# Mutating a minibinder against a Hyphomicrobium ribbon-helix-helix protein

The target was a ribbon-helix-helix domain-containing protein from an unclassified Hyphomicrobium.

Target sequence: MLQQRSWREGVPSDGKRPTKRSVIIGKRRTSVIIEDVFWDGLKEMARRRRRTMNRVLLEIATTADEGQSLSSAIRVAVFLHFYDIARGHI

Starting binder sequence: SEDLKEAVKKIDAAFDALLRLVERAERGELTEEDAEEVERLKRFFEEFVESKFDEWLEEFEKYGSSFGERLAEYFRRLQKTFEYYINRLLEVFQ

Predicted starting complex, target first:
């Protein structure tokens, strides 16, 4: 019998796998599984905007599309923020 | 821009769908309907995702920030992961 890990043995590893993070959205405590690069990007977004992480997360959660996971909403928001910076838009 | 937001959302959703297929494969639960989804994901990757990644990587490399480089590396690895899993999944149906 082949082990489950055989499917993942050929996957390139950079040591940057998704990590479970405890977060507070408004008054709700929940968790999100997200890659370090996006978590670090979220922290940098908050720093640049002079807002707390919880404030930024609330804004992301409230503008997420219906059915969109929090992890997906965070990745999109972080990507858009830094892509706009890269293009000189902000 | 709404076009950029939608592109990122579509690509993110495609990788989520891919990972769900891998989970089903790990459990021995793939069906013939899944084969159609694998082909759809393969086509989407080749026709849409690759060109978007090339465009985005170009912009991040032009800007030269350390964080932009981290995002670029993330997308390069994601692309290799996609290729690996798609090839493995297609082998199941051959």

Every structure and every effect on binding described here was predicted by computation, not measured.

## Candidate 1: leucine 4 to phenylalanine, aspartate 16 to glutamate, glutamate 26 to methionine

These helix 1 mutations ranked worse than the parent sequence, meaning the best design so far, and were dropped. Phe4 kept leucine's contacts with target Phe79, Leu80 and Tyr83, while the longer Glu16 gained a salt bridge to target Arg75 and a hydrogen bond to target Ser69. Uncharged Met26 lost the salt bridge to target Arg8. With gains and losses mixed, no single mutation could be blamed.

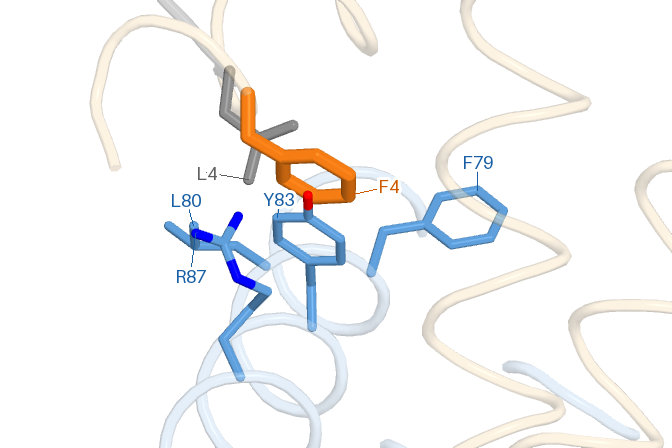
Leucine 4 to phenylalanine, with the old side chain gray, the new one orange, and target Phe79, Leu80 and Tyr83 blue. Throughout, dashed lines are the polar contacts of just the one model drawn; some don't hold up in repeat predictions, and the text doesn't count them.

## Candidate 2: arginine 70 to valine

Predicted affinity fell with valine, so arginine stayed. From helix 3, Arg70 had rested against target Val37 and formed a salt bridge with target Asp40. Valine preserved the hydrophobic contact but had no charge to offer the aspartate, which probably explained the setback.

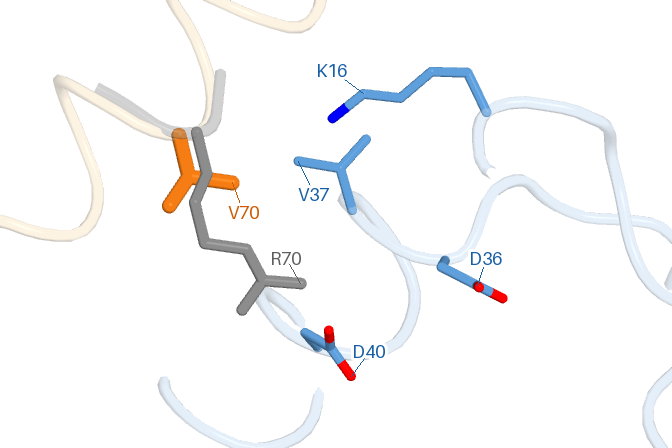
Arginine 70 to valine, beside target Val37 and Asp40.

## Candidate 3: valine 22 to isoleucine, glutamate 59 to histidine, tyrosine 84 to methionine

This trio ranked about level with the parent sequence and was not kept. Ile22 settled against target Trp7, and His59 hydrogen-bonded to target Tyr83. Met84, lacking a hydroxyl, lost the hydrogen bonds to the target backbone at Trp7 and Gly10. These changes may have cancelled, or each may have mattered little.

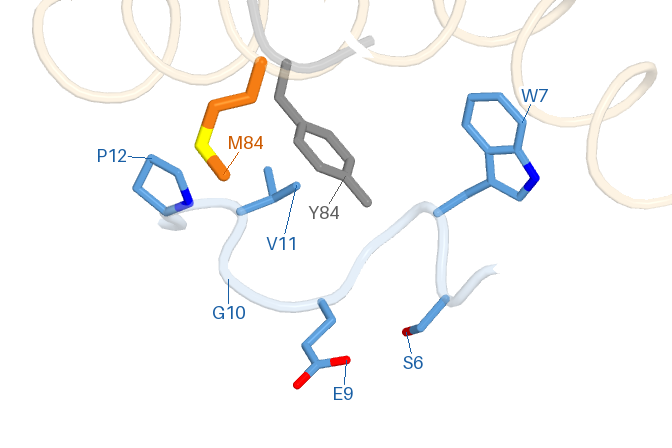
Tyrosine 84 to methionine, near target Trp7, Gly10 and Val11.

## Candidate 4: arginine 70 to tryptophan

Tryptophan came out far behind in the prediction and was rejected. Like valine, it touched target Val37 but gave up the salt bridge to target Asp40. The contacts did not explain the larger penalty, though a bulky, rigid ring may fit poorly where a flexible chain had been.

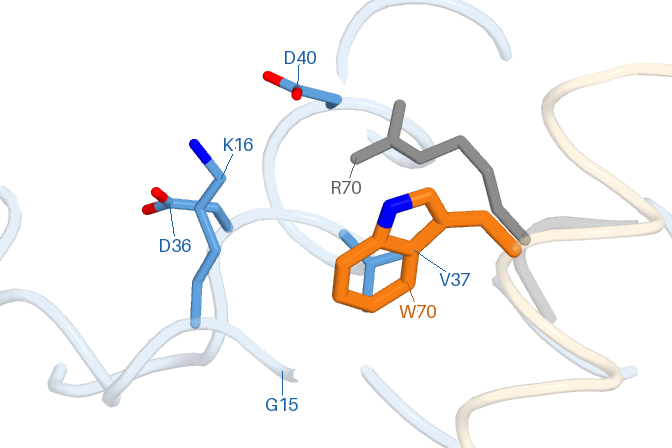
Arginine 70 to tryptophan, with target Asp36, Val37 and Asp40.

## Candidate 5: lysine 80 to isoleucine

Isoleucine left predicted affinity essentially unchanged, and lysine remained. Both side chains leaned on target Pro12 from helix 3. Lysine has a hydrocarbon stem beneath its charged tip, so either residue could plausibly supply this nonpolar contact.

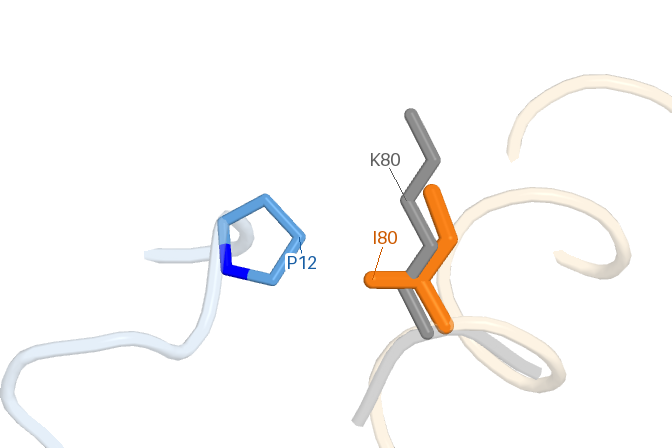
Lysine 80 to isoleucine, next to target Pro12.

## Candidate 6: phenylalanine 67 to methionine

Methionine outperformed phenylalanine in silico, and this candidate became the parent sequence. Near the start of helix 3, Phe67 had touched target Val37, Asp40, Gly41 and Phe82. Met67 kept all but the aspartate. Since it gained no new partner, the benefit may have come from a flexible hydrophobic chain fitting this surface better than a rigid ring.

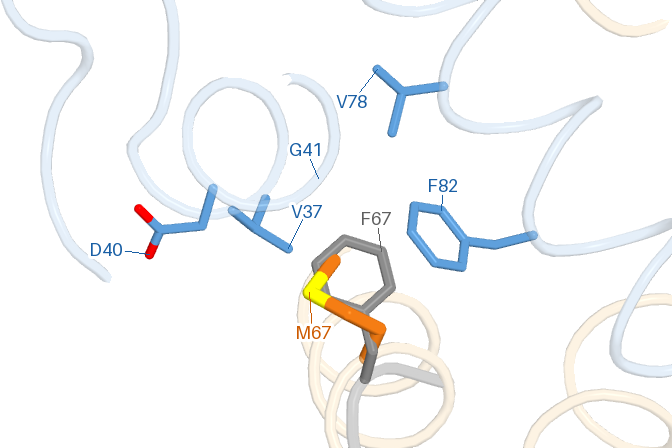
Phenylalanine 67 to methionine, among target Val37, Asp40, Gly41 and Phe82.

## Candidate 7: glutamate 26 to methionine, leucine 71 to isoleucine, tyrosine 84 to histidine

By the model, this combination was about as likely to bind as the new parent sequence, which stood. Met26 traded the salt bridge with target Arg8 for contact with target Gln4, including a backbone hydrogen bond. Ile71 left target Val37 and Phe38 for Phe79 while keeping Phe82. His84, a polar ring like tyrosine, still hydrogen-bonded to the backbone of target Trp7.

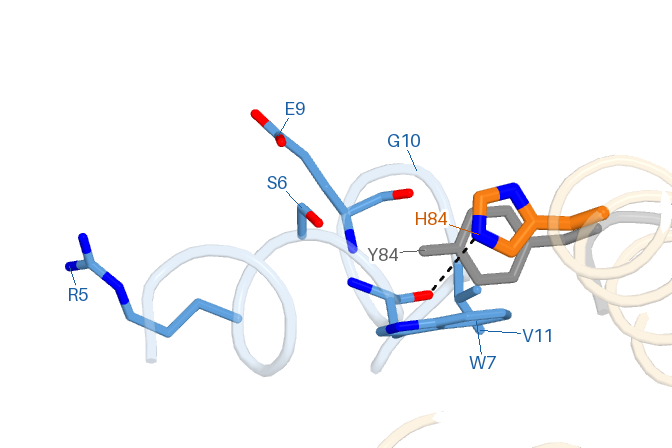
Tyrosine 84 to histidine, near target Trp7, Glu9 and Val11.

## Candidate 8: aspartate 16 to glutamine

Glutamine made no real difference to the ranking and was set aside. In the current parent sequence, Asp16 formed a salt bridge with target Arg75, which neutral Gln16 only grazed. The pair seemed dispensable, perhaps because binder Asp12 also engaged that arginine.

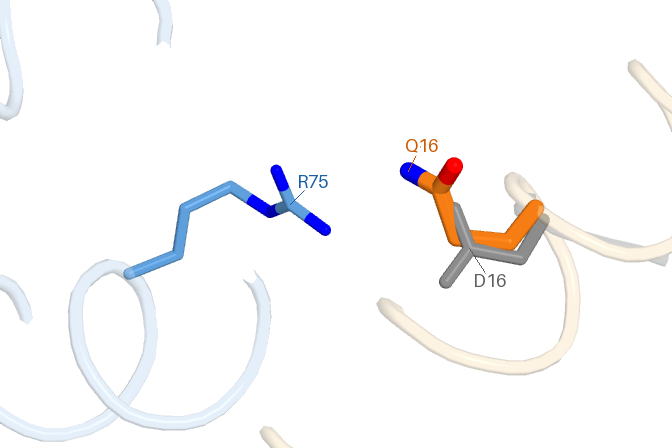
Aspartate 16 to glutamine, beside target Arg75.

## Candidate 9: glutamate 26 to aspartate, glutamate 59 to glycine, tyrosine 63 to histidine

Predicted affinity held steady with these smaller residues, and none was adopted. Asp26 stayed on target Trp7 but lost the salt bridge to target Arg8. On helix 2, Gly59 gave up the packing against target Tyr83 and Arg87, while His63 kept target Ala86 and lost Ile85. The original side chains therefore appeared replaceable.

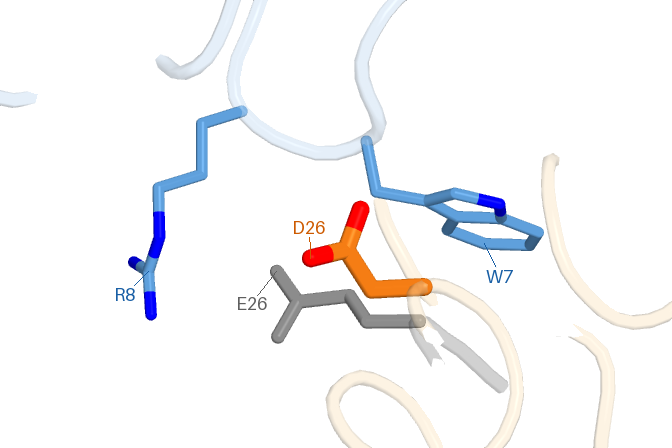
Glutamate 26 to aspartate, with target Trp7 and Arg8.

## Candidate 10: glutamate 23 to aspartate

Aspartate came out roughly even in the prediction and was not retained. Glu23 had only brushed target Arg8, whereas Asp23 formed a salt bridge with it. Elsewhere, binder Tyr84 lost its hydrogen bond to target Gly10. A new charge pair need not help, since both partners must give up some favorable contact with water.

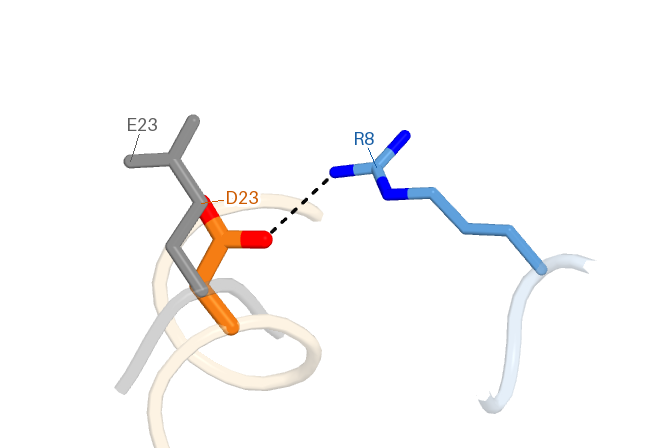
Glutamate 23 to aspartate, near target Arg8.

## Candidate 11: arginine 70 to histidine

With histidine, the design was less likely to bind, by the model, and the mutation was discarded. His70 scarcely reached target Val37 and lost the salt bridge to target Asp40. Histidine is shorter than arginine and mostly neutral, so the result again suggested a need for a long, positive side chain.

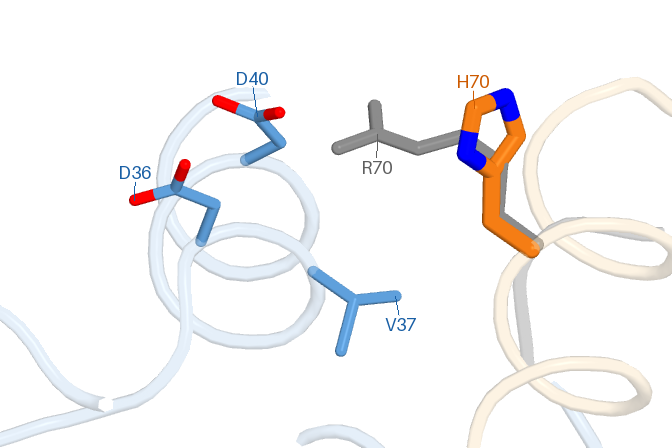
Arginine 70 to histidine, beside target Val37 and Asp40.

## Candidate 12: leucine 4 to aspartate, glutamate 55 to glutamine, arginine 88 to phenylalanine

The ranking hardly moved with these mutations, so the parent sequence stayed. Charged Asp4 lost the hydrophobic target residues Phe79 and Leu80, and Gln55 remained at the fringe of target Tyr83. Phe88 lay against target Trp7 without arginine's hydrogen bond to the backbone of target Ser6. The contacts did not explain why these losses were tolerated.

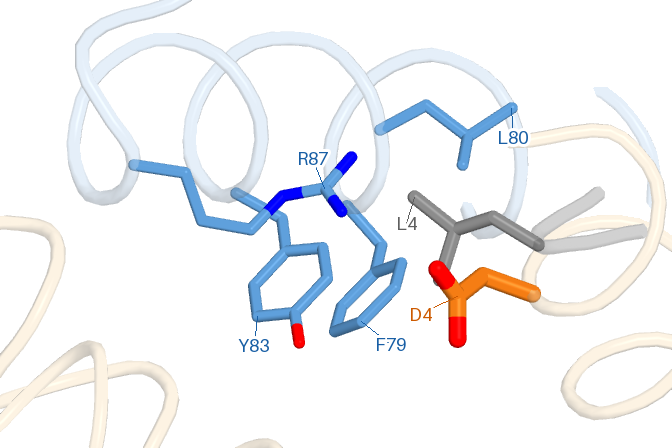
Leucine 4 to aspartate, near target Phe79, Leu80 and Tyr83.

## Candidate 13: lysine 9 to isoleucine, tyrosine 84 to leucine, arginine 88 to tyrosine

This set performed much like the parent sequence in silico and went no further. Ile9 kept target Val76 but lost the salt bridge to target Asp65. Leu84 still covered target Gly10 and Val11, and Tyr88 target Trp7, although both lost their hydrogen bonds to the target backbone. Covering this loop may have mattered more than bonding to it.

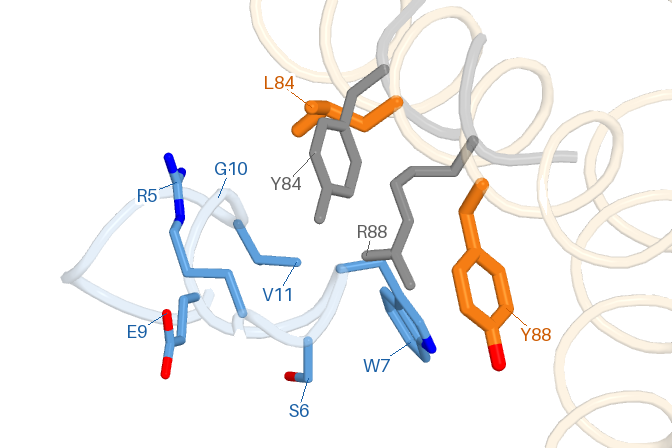
Tyrosine 84 to leucine and arginine 88 to tyrosine, along target Ser6, Trp7, Gly10 and Val11.

## Candidate 14: lysine 9 to arginine, arginine 70 to glutamine, threonine 81 to valine

Together these mutations underperformed in silico and were dropped. Arg9 preserved the salt bridge to target Asp65 but left target Val76, and Val81 made only a glancing contact with target Val11. Gln70 lost the salt bridge to target Asp40. Earlier results made position 70 the likeliest cause, although this candidate did not isolate it.

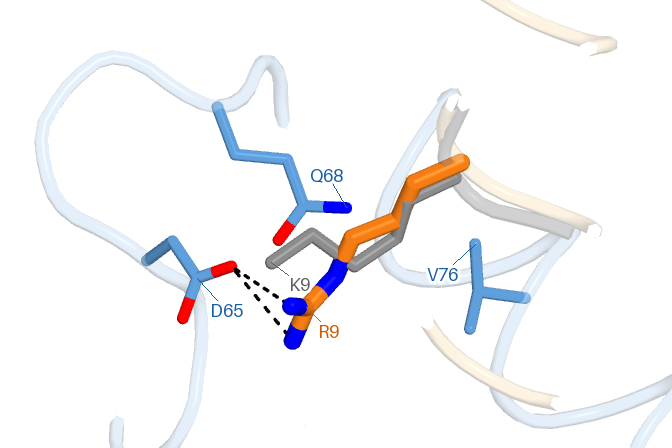
Lysine 9 to arginine, with target Asp65, Gln68 and Val76.

## Candidate 15: threonine 81 to tyrosine

Tyrosine ranked about the same as threonine and was not carried forward. Its larger ring kept target Val11 and also reached target Pro12, while binder Tyr84 lost its hydrogen bond to target Gly10. The extra coverage brought no net predicted benefit.

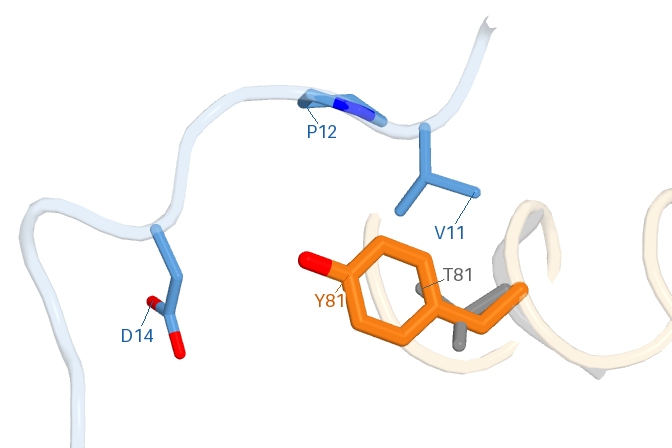
Threonine 81 to tyrosine, beside target Val11 and Pro12.

## Candidate 16: glutamate 59 to valine, tyrosine 63 to alanine, phenylalanine 75 to tyrosine

Predicted affinity rose, and all three mutations joined Met67 in the parent sequence. Val59 kept target Tyr83 and exchanged target Arg87 for Ala86. Ala63 also touched that alanine but lost target Ile85, while Tyr75 met target Phe79 as phenylalanine had. Binder Glu55 gained a hydrogen bond to target Tyr83. Compact nonpolar side chains may have seated helix 2 better, but no mutation could be credited alone.

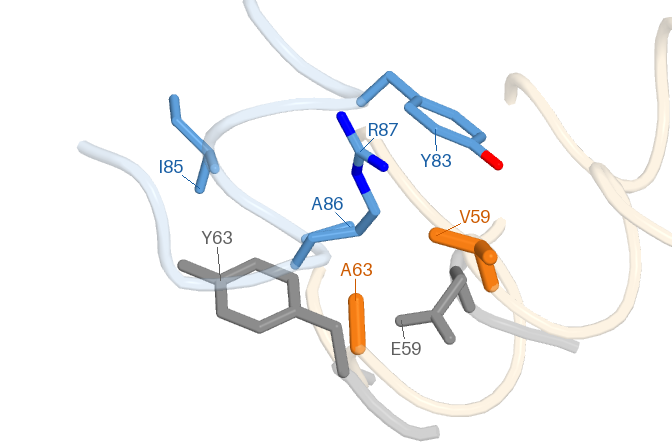
Glutamate 59 to valine and tyrosine 63 to alanine, facing target Tyr83, Ile85, Ala86 and Arg87.

## Candidate 17: arginine 77 to asparagine

Asparagine was about level with the updated parent sequence in the prediction, so arginine stayed. Arg77 had hydrogen-bonded to the backbone of target Pro12 and Ser13 and touched target Asp14. The shorter Asn77 merely rested on the proline, suggesting that those bonds to the loop contributed little.

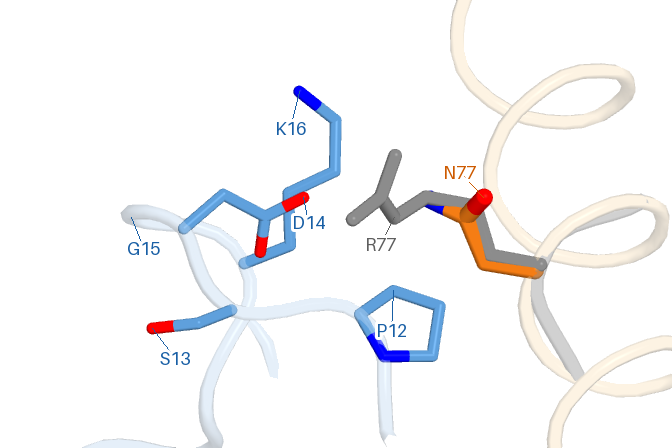
Arginine 77 to asparagine, near target Pro12, Ser13 and Asp14.

## Candidate 18: serine 65 to threonine

Threonine had no appreciable effect on predicted affinity and was left out. Ser65, in a binder loop, had no consistent target contact. With one more methyl group, Thr65 only skimmed target Ile85, as might be expected at the edge of an interface.

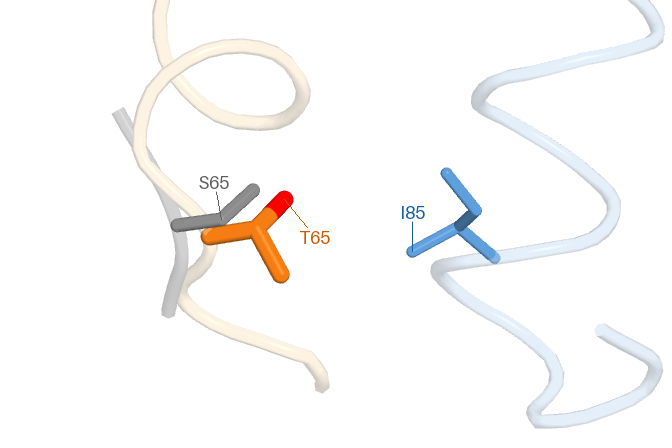
Serine 65 to threonine, near target Ile85.

## The final design

Candidate 16 was the best overall and ranked far better than the start in the prediction. It carried phenylalanine 67 to methionine, glutamate 59 to valine, tyrosine 63 to alanine and phenylalanine 75 to tyrosine.

Final binder sequence: SEDLKEAVKKIDAAFDALLRLVERAERGELTEEDAEEVERLKRFFEEFVESKFDEWLEVFEKAGSSMGERLAEYYRRLQKTFEYYINRLLEVFQ

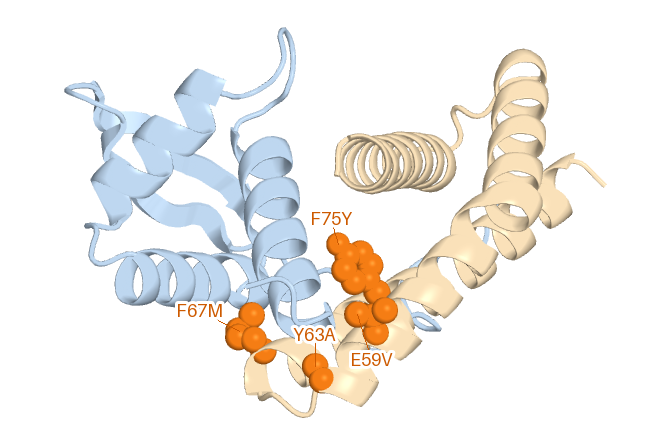
The final complex, with the target pale blue, the binder pale orange and side chains that differ from the start as orange spheres.

## What this target wants from a binder

The predictions most clearly favored arginine at binder position 70, opposite target Asp40. Nearby, they preferred flexible methionine to phenylalanine at 67, against target Val37, Gly41 and Phe82. They also favored, as a group, compact nonpolar Val59 and Ala63 near target Ala86 and aromatic Tyr75 on target Phe79.

Hydrophobic side chains carried much of the remaining modelled interface. Binder Leu4, Val8, Trp56 and Phe60 covered the target helix around Phe79, binder Leu71 and Tyr74 met target Val37 and Phe38, and binder Tyr85, Leu89 and Val92 gathered on target Trp7. Most were never mutated, so their importance was inferred from structure alone.

The predictions argued against replacing Arg70 with an uncharged residue, especially tryptophan. They were far more tolerant at binder positions 16, 23, 77, 80 and 81, where swapping side chains or simply adding a contact earned nothing.